# Mutating a minibinder against a CopG family regulator

The binder covered a helical face and the neighbouring N-terminal loop of its target, a CopG family transcriptional regulator from Rhizobiaceae. All structures and binding changes were predicted by computer, and none was measured experimentally.

Target sequence: MQHFATSIPPKDIALLQTVLDAWCRQKNMPRSEAIKEAAVLISEYSRGVRSQIRLIDALVEQEIH

Starting 93-residue binder: SLIKEILARWLARFPFEEINENLSEYSDNYYLGPAVDEDGTVSLKVVDADDPDGDNPLFEASVSIDDSLETAIDKLAEENDLSEEMLEFLKEN

Predicted complex (target, then binder):
Amino acid sequence: MQHFATSIPPKDIALLQTVLDAWCRQKNMPRSEAIKEAAVLISEYSRGVRSQIRLIDALVEQEIH
Amino acid sequence: SLIKEILARWLARFPFEEINENLSEYSDNYYLGPAVDEDGTVSLKVVDADDPDGDNPLFEASVSIDDSLETAIDKLAEENDLSEEMLEFLKEN
Repeated sequence: MQHFATSIPPKDIALLQTVLDAWCRQKNMPRSEAIKEAAVLISEYSRGVRSQIRLIDALVEQEIH
Repeated sequence: SLIKEILARWLARFPFEEINENLSEYSDNYYLGPAVDEDGTVSLKVVDADDPDGDNPLFEASVSIDDSLETAIDKLAEENDLSEEMLEFLKEN
């Protein structure tokens, strides 16, 4: 099987990091420590989510559970 | 998965959005981003804004998951003979 490189286009990197930064700023934590949150965003991105609102919702949902 | 964990670690650790803001002053068509293949090989790519999926990256270098940002950028510069000017923008100089 051909191995595919998994990459995130730069515009989508900016989207994800913008969401992650806003979350970390609200939680008063450094982004470098938000690895679990980054993993949530990566997972939602892999499922096709491209909306800031939906990405934030995913972080809220993870925090509750 | 390993790929998602690697990407998440880099997303949290590396300020790609800030680097790309600086890089845009050098060339507004160049964007730096991470890539991970299925076997866990980690790389950095500079892509053209007209090819945002990075199917044909302008520059590419394999890096280690444990590399510092500076080391990873140095590897990219060495493997692609990047100009000192471009390197200064990648390193925020």

Each mutant was built on, and compared with, the best design so far. Residues belong to the binder unless marked as the target's.

## 1. Ala8→Met, Glu17→Asp, Asp39→Leu

Ala8 in helix 1 lay against target Ala38 and Ala39. Glu17 in helix 2 contacted target Gln17 and formed a salt bridge with target Arg31, while loop residue Asp39 had no stable contact. Computed binding went down sharply, leaving no reliable pose. Methionine may have crowded the target helix.

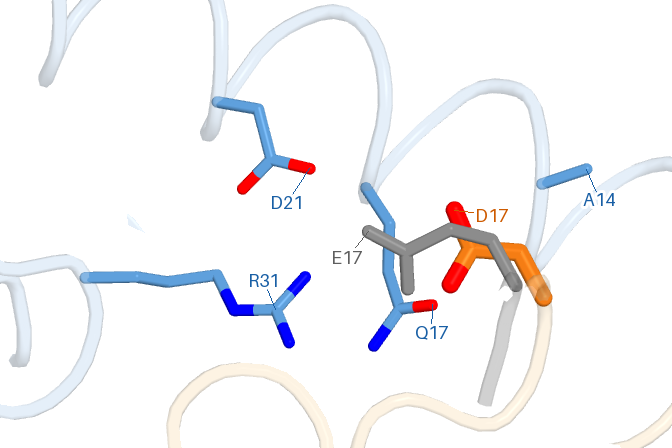
Glu17→Asp, with the old side chain gray, the new one orange, and target Ala14, Gln17, Asp21 and Arg31 blue. Each close-up shows one of several predicted models, with close polar atoms joined by dashes; the description keeps to bonds found in a majority of the models.

## 2. Phe14→Leu

Loop residue Phe14 made a backbone hydrogen bond to target Gln17. The mutant was a poorer predicted binder and could not be placed confidently. Leucine has the same backbone, so the ring may have supported the loop's shape.

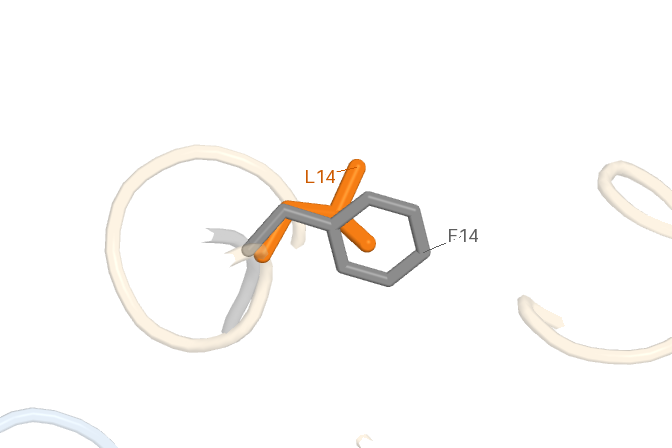
Phe14→Leu, with no target residue near enough to draw.

## 3. Ala8→Leu, Tyr31→His

Ala8 faced target Ala38 and Ala39, and Tyr31 in strand 1 rested on target Pro10. The pair came out far behind in the prediction, without a dependable pose. Either extra bulk at position 8 or a more polar ring at 31 could have been responsible.

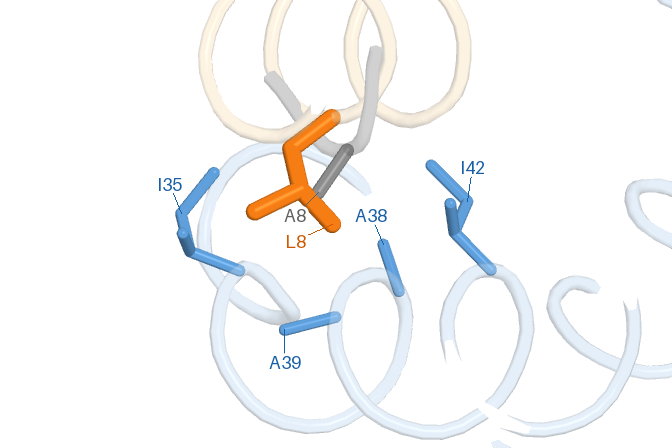
Ala8→Leu beside target Ile35, Ala38, Ala39 and Ile42.

## 4. Lys4→Glu, Pro52→Glu

Lys4 in helix 1 leaned on target Ile42, and loop residue Pro52 grazed target Pro9. This mutant was predicted to bind better, and both mutations were kept. Glu4 touched target Ile42 and Ser43, whereas Glu52 had no lasting partner. The added contact may have helped, though neither mutation was tested alone.

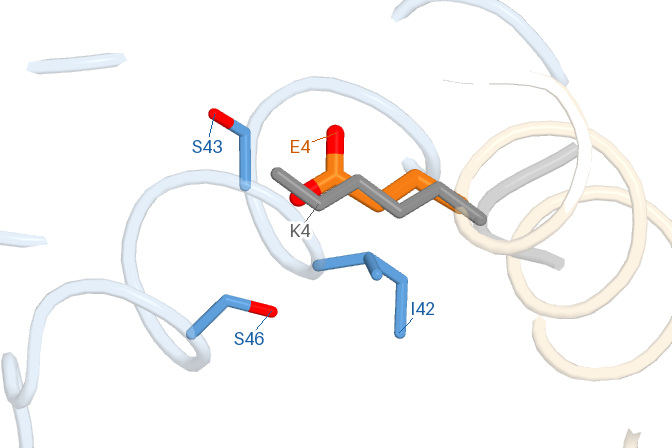
Lys4→Glu near target Ile42, Ser43 and Ser46.

## 5. Leu7→Gly, Leu11→Met

In helix 1, Leu7 touched target Thr6 and Ile42, while Leu11 sat among target Leu16, Gln17, Ala38 and Ile42. The mutations were predicted to be very harmful, and the pose became uncertain. Glycine removes hydrophobic surface and weakens helices, and flexible methionine may have fitted less well.

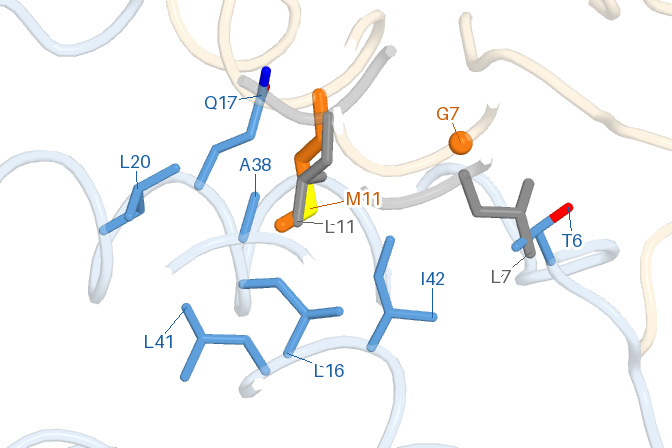
Leu7→Gly and Leu11→Met with target Thr6, Leu16, Gln17, Ala38 and Ile42.

## 6. Trp10→Tyr, Glu17→Ser

Trp10 in helix 1 had no regular partner. Glu17 touched target Ala14 and made a backbone hydrogen bond to target Gln17. Computed binding went up, and both mutations were carried forward. Tyr10 brushed target Gln17, and Ser17 added a hydrogen bond to it. Leu7, Leu11 and Pro34 gained contacts with target Ile8, Leu20 and Ile13, respectively, although Arg9 left target Ile35. The binder may have settled more snugly.

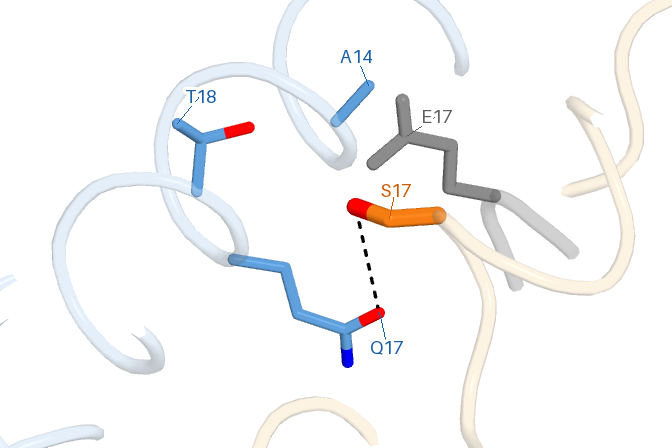
Glu17→Ser beside target Ala14, Gln17 and Thr18.

## 7. Ala8→Gln, Ala12→Glu, Glu38→Asp

Ala8 met target Ala38 and Ala39. A helical turn later, Ala12 touched target Ile35 and made a backbone hydrogen bond to target Arg31. Loop residue Glu38 skimmed target Thr6. The mutant was a much poorer predicted binder, with no trustworthy pose. Long polar side chains probably suited this close, nonpolar contact between helices badly.

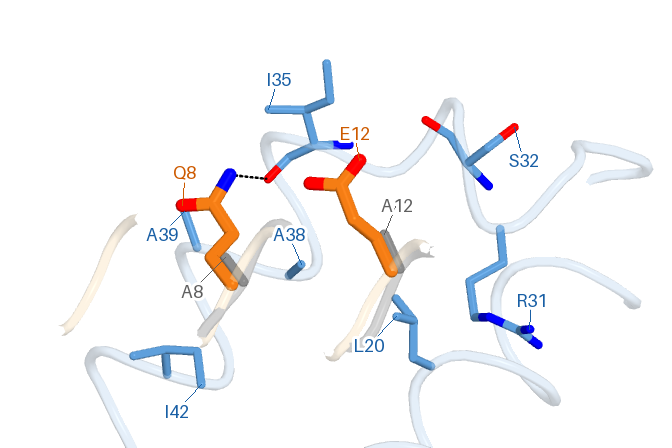
Ala8→Gln and Ala12→Glu facing target Arg31, Ile35, Ala38 and Ala39.

## 8. Pro15→Met, Tyr31→Phe

Loop residue Pro15 lightly touched target Gln17 and Arg31, and Tyr31 lay on target Pro10. Computed binding went down steeply, and no clear pose emerged. Losing proline's rigidity or tyrosine's hydroxyl may have mattered, but the contacts did not settle which.

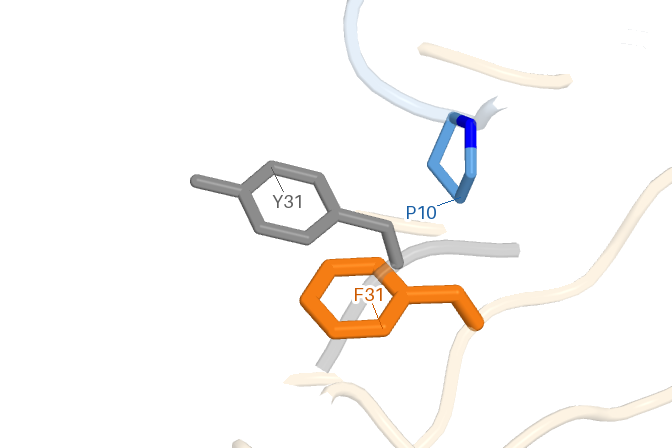
Tyr31→Phe next to target Pro10.

## 9. Ile3→Met, Phe16→Ile

Ile3 in helix 1 touched target Thr6. Phe16 in helix 2 met target Ile13 and made a backbone hydrogen bond to target Gln17. The pair was predicted to be harmless but offered no gain and was not kept. Both positions retained their partners and added packing, suggesting that other hydrophobic side chains could serve.

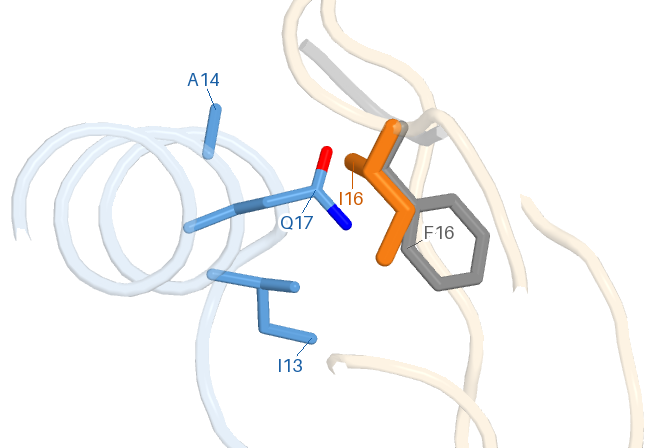
Phe16→Ile beside target Ile13, Ala14 and Gln17.

## 10. Ala8→Met, Leu11→Tyr, Asp37→Ala

Ala8 and Leu11 covered the patch around target Leu16, Leu20, Ala38 and Ile42, while Asp37 in strand 1 grazed target Thr6. The mutant was predicted to bind far worse and had no reliable placement. The larger side chains probably left helix 1 too little room.

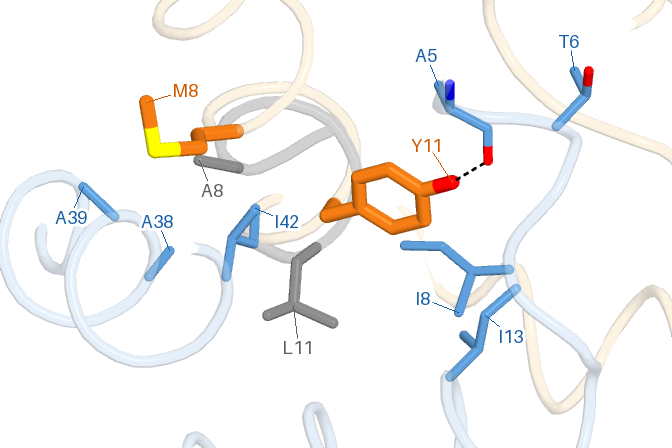
Ala8→Met and Leu11→Tyr with target Ile8, Ile13, Ala38, Ala39 and Ile42.

## 11. Val36→His

Val36 in strand 1 made glancing contact with target Thr6 and Ser7. The mutation was predicted to be harmful. His36 reached target Phe4 and paired its backbone with that of target Thr6, but Lys45 lost target Ser7 and Pro10. A shift of the target loop may have cost more than it gained.

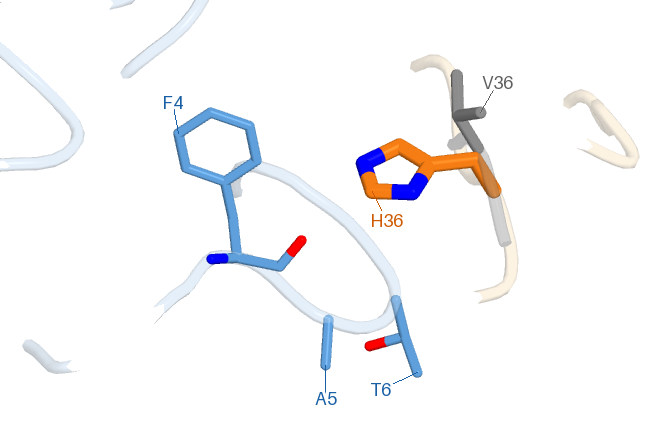
Val36→His near target Phe4, Ala5 and Thr6.

## 12. Ala12→Leu, Asp55→Glu

Ala12 contacted target Arg31 and Ile35, while loop residue Asp55 had no consistent partner. The mutant came out far behind in the prediction. Leu12 spread onto target Ala34 and Ala38, Glu55 stayed unengaged, and Lys45 lost target Ser7 and Pro10. Despite touching more, leucine may have wedged the binder out of position.

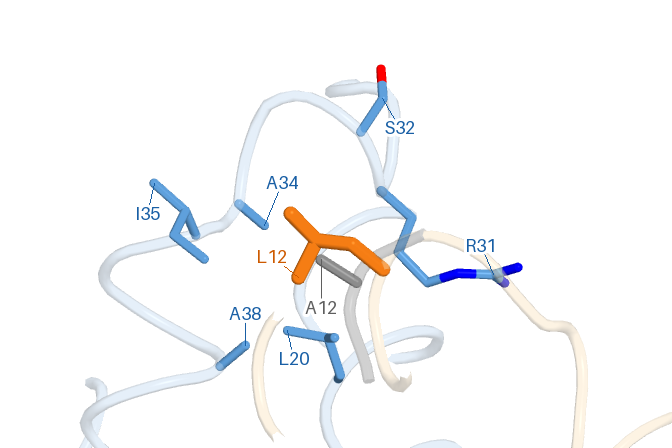
Ala12→Leu among target Arg31, Ala34, Ile35 and Ala38.

## 13. Ile3→Met, Phe16→Ser, Ser17→Asp

Ile3 rested on target Thr6 and Phe16 on target Ile13, while Phe16 and Ser17 both hydrogen-bonded to target Gln17. Computed binding went down greatly. Met3 kept its contact, but Ser16 scarcely reached the target, and Asp17 lay near the negative target Asp21. Lost hydrophobic packing was a likely cause, perhaps compounded by repulsion.

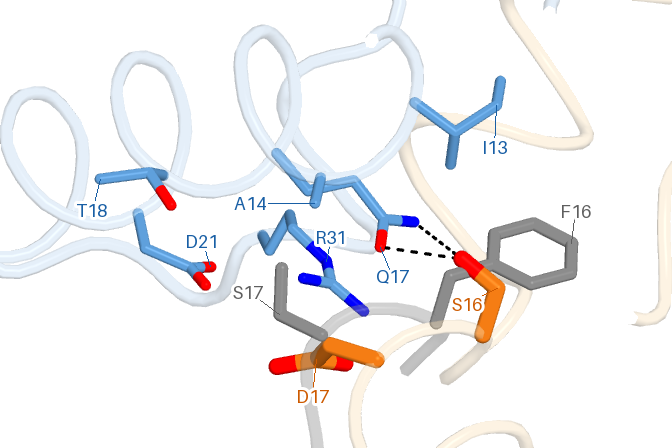
Phe16→Ser and Ser17→Asp near target Ile13, Gln17 and Asp21.

## 14. Gly33→Leu

Gly33 in strand 1 only brushed target Pro10. The mutation was predicted to be helpful and was kept. Leu33 packed against that proline, while Lys45 and Val47 lost contact with it. Leucine probably gave the nonpolar ring better cover.

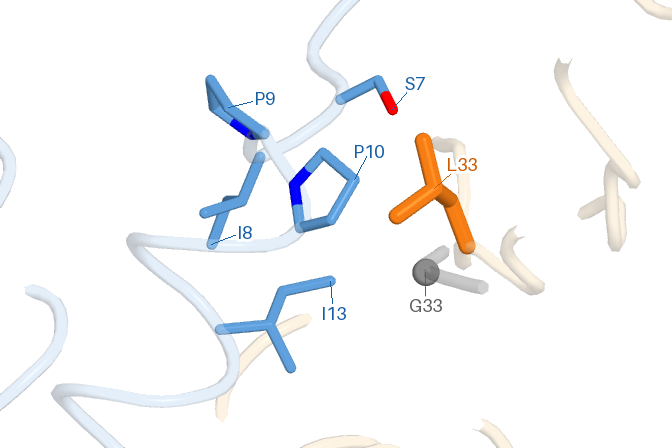
Gly33→Leu beside target Ser7, Ile8, Pro9, Pro10 and Ile13.

## 15. Glu4→Trp, Leu7→His, Ala12→Trp

Glu4 touched target Ile42 and hydrogen-bonded to target Ser46, Leu7 met target Ile8 and Ile42, and Ala12 faced target Ile35. The result was a far poorer predicted binder without a convincing pose. Bulky rings and a more polar position 7 probably spoiled the fit of helix 1.

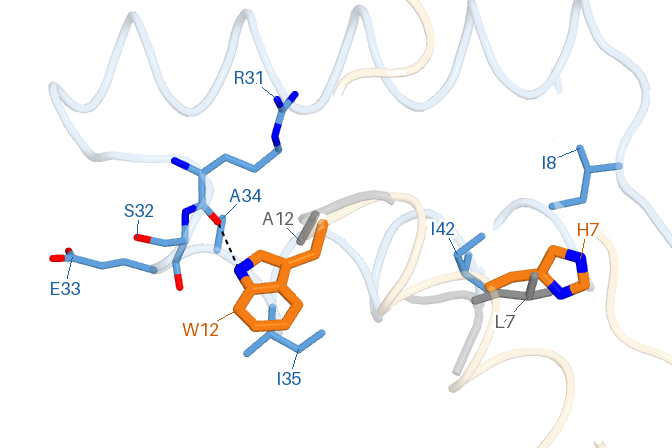
Leu7→His and Ala12→Trp with target Ile8, Arg31, Ile35 and Ile42.

## 16. Pro34→Ala, Val46→Leu

Pro34 in strand 1 pressed against target Ile13, and Val46 in strand 2 had no stable contact. The mutant was predicted to bind worse. Ala34 merely skimmed target Thr6 to Ile8, Leu46 found no partner, and Phe16 lost its hydrogen bond to target Gln17. These losses apparently outweighed a new salt bridge from Glu18 to target Arg31.

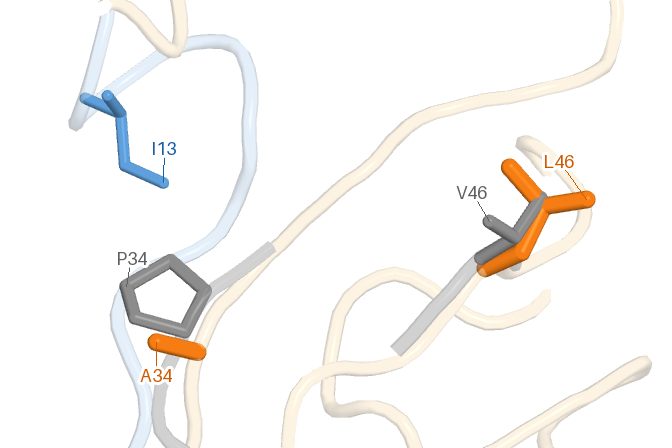
Pro34→Ala and Val46→Leu with target Ile13.

## 17. Tyr10→Leu, Ser17→Glu, Lys45→Tyr

Tyr10 grazed target Gln17, Ser17 hydrogen-bonded to it, and Lys45 in strand 2 no longer had a regular partner. The mutant came out ahead in the prediction, and all three mutations were kept. Leu10 made no lasting contact, and Tyr45 brushed target Ala5. Glu17 kept the backbone bond to target Gln17, touched target Ala14 and hydrogen-bonded to target Thr18, despite the like charge of target Asp21 nearby. Leu7 and Leu11 lost some packing, so the contacts did not clearly explain the gain.

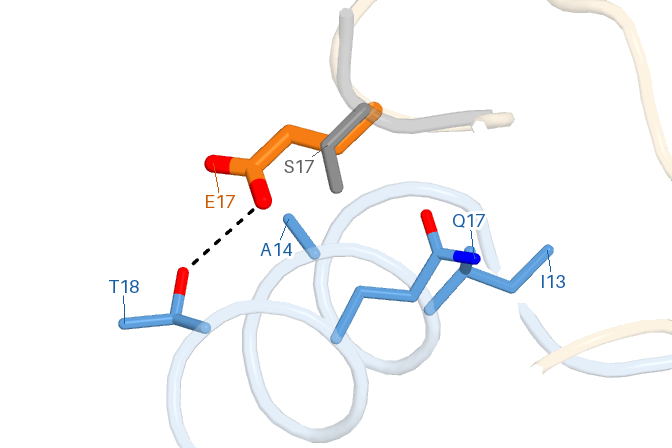
Ser17→Glu beside target Ile13, Ala14, Gln17 and Thr18.

## The best design and what the target favored

Best design overall: SLIEEILARLLARFPFEEINENLSEYSDNYYLLPAVDEDGTVSLYVVDADDEDGDNPLFEASVSIDDSLETAIDKLAEENDLSEEMLEFLKEN

This design carried Lys4→Glu, Trp10→Leu, Gly33→Leu, Lys45→Tyr and Pro52→Glu, with position 17 back at glutamate. It was predicted to bind far better than the start, with a confidently modelled interface.

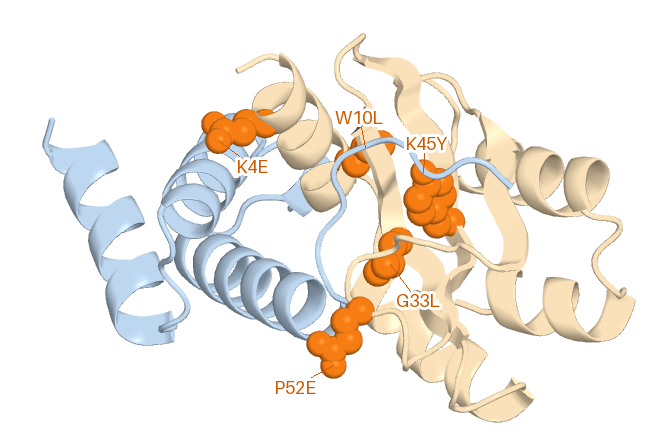
The final complex, with the target pale blue, the binder pale orange and side chains that differ from the start as orange spheres.

The predictions favored a close-fitting helix 1, with Leu7 and Leu11 on the hydrophobic patch around target Ile42 and small Ala8 and Ala12 against target Ile35, Ala38 and Ala39. Glu4 offered a hydrogen bond to target Ser46. Around target Gln17, they favored backbone hydrogen bonds from positions 11, 14, 16 and 17, with phenylalanine at 14, phenylalanine or isoleucine at 16, and serine or glutamate at 17. In strand 1, they favored Tyr31 and Leu33 over target Pro10, with Pro34 and Val36 along the target loop.

The changes to avoid, according to the predictions, were enlarging either alanine, replacing Leu7 or Leu11, and making position 16 small and polar, although each was tried only alongside other mutations.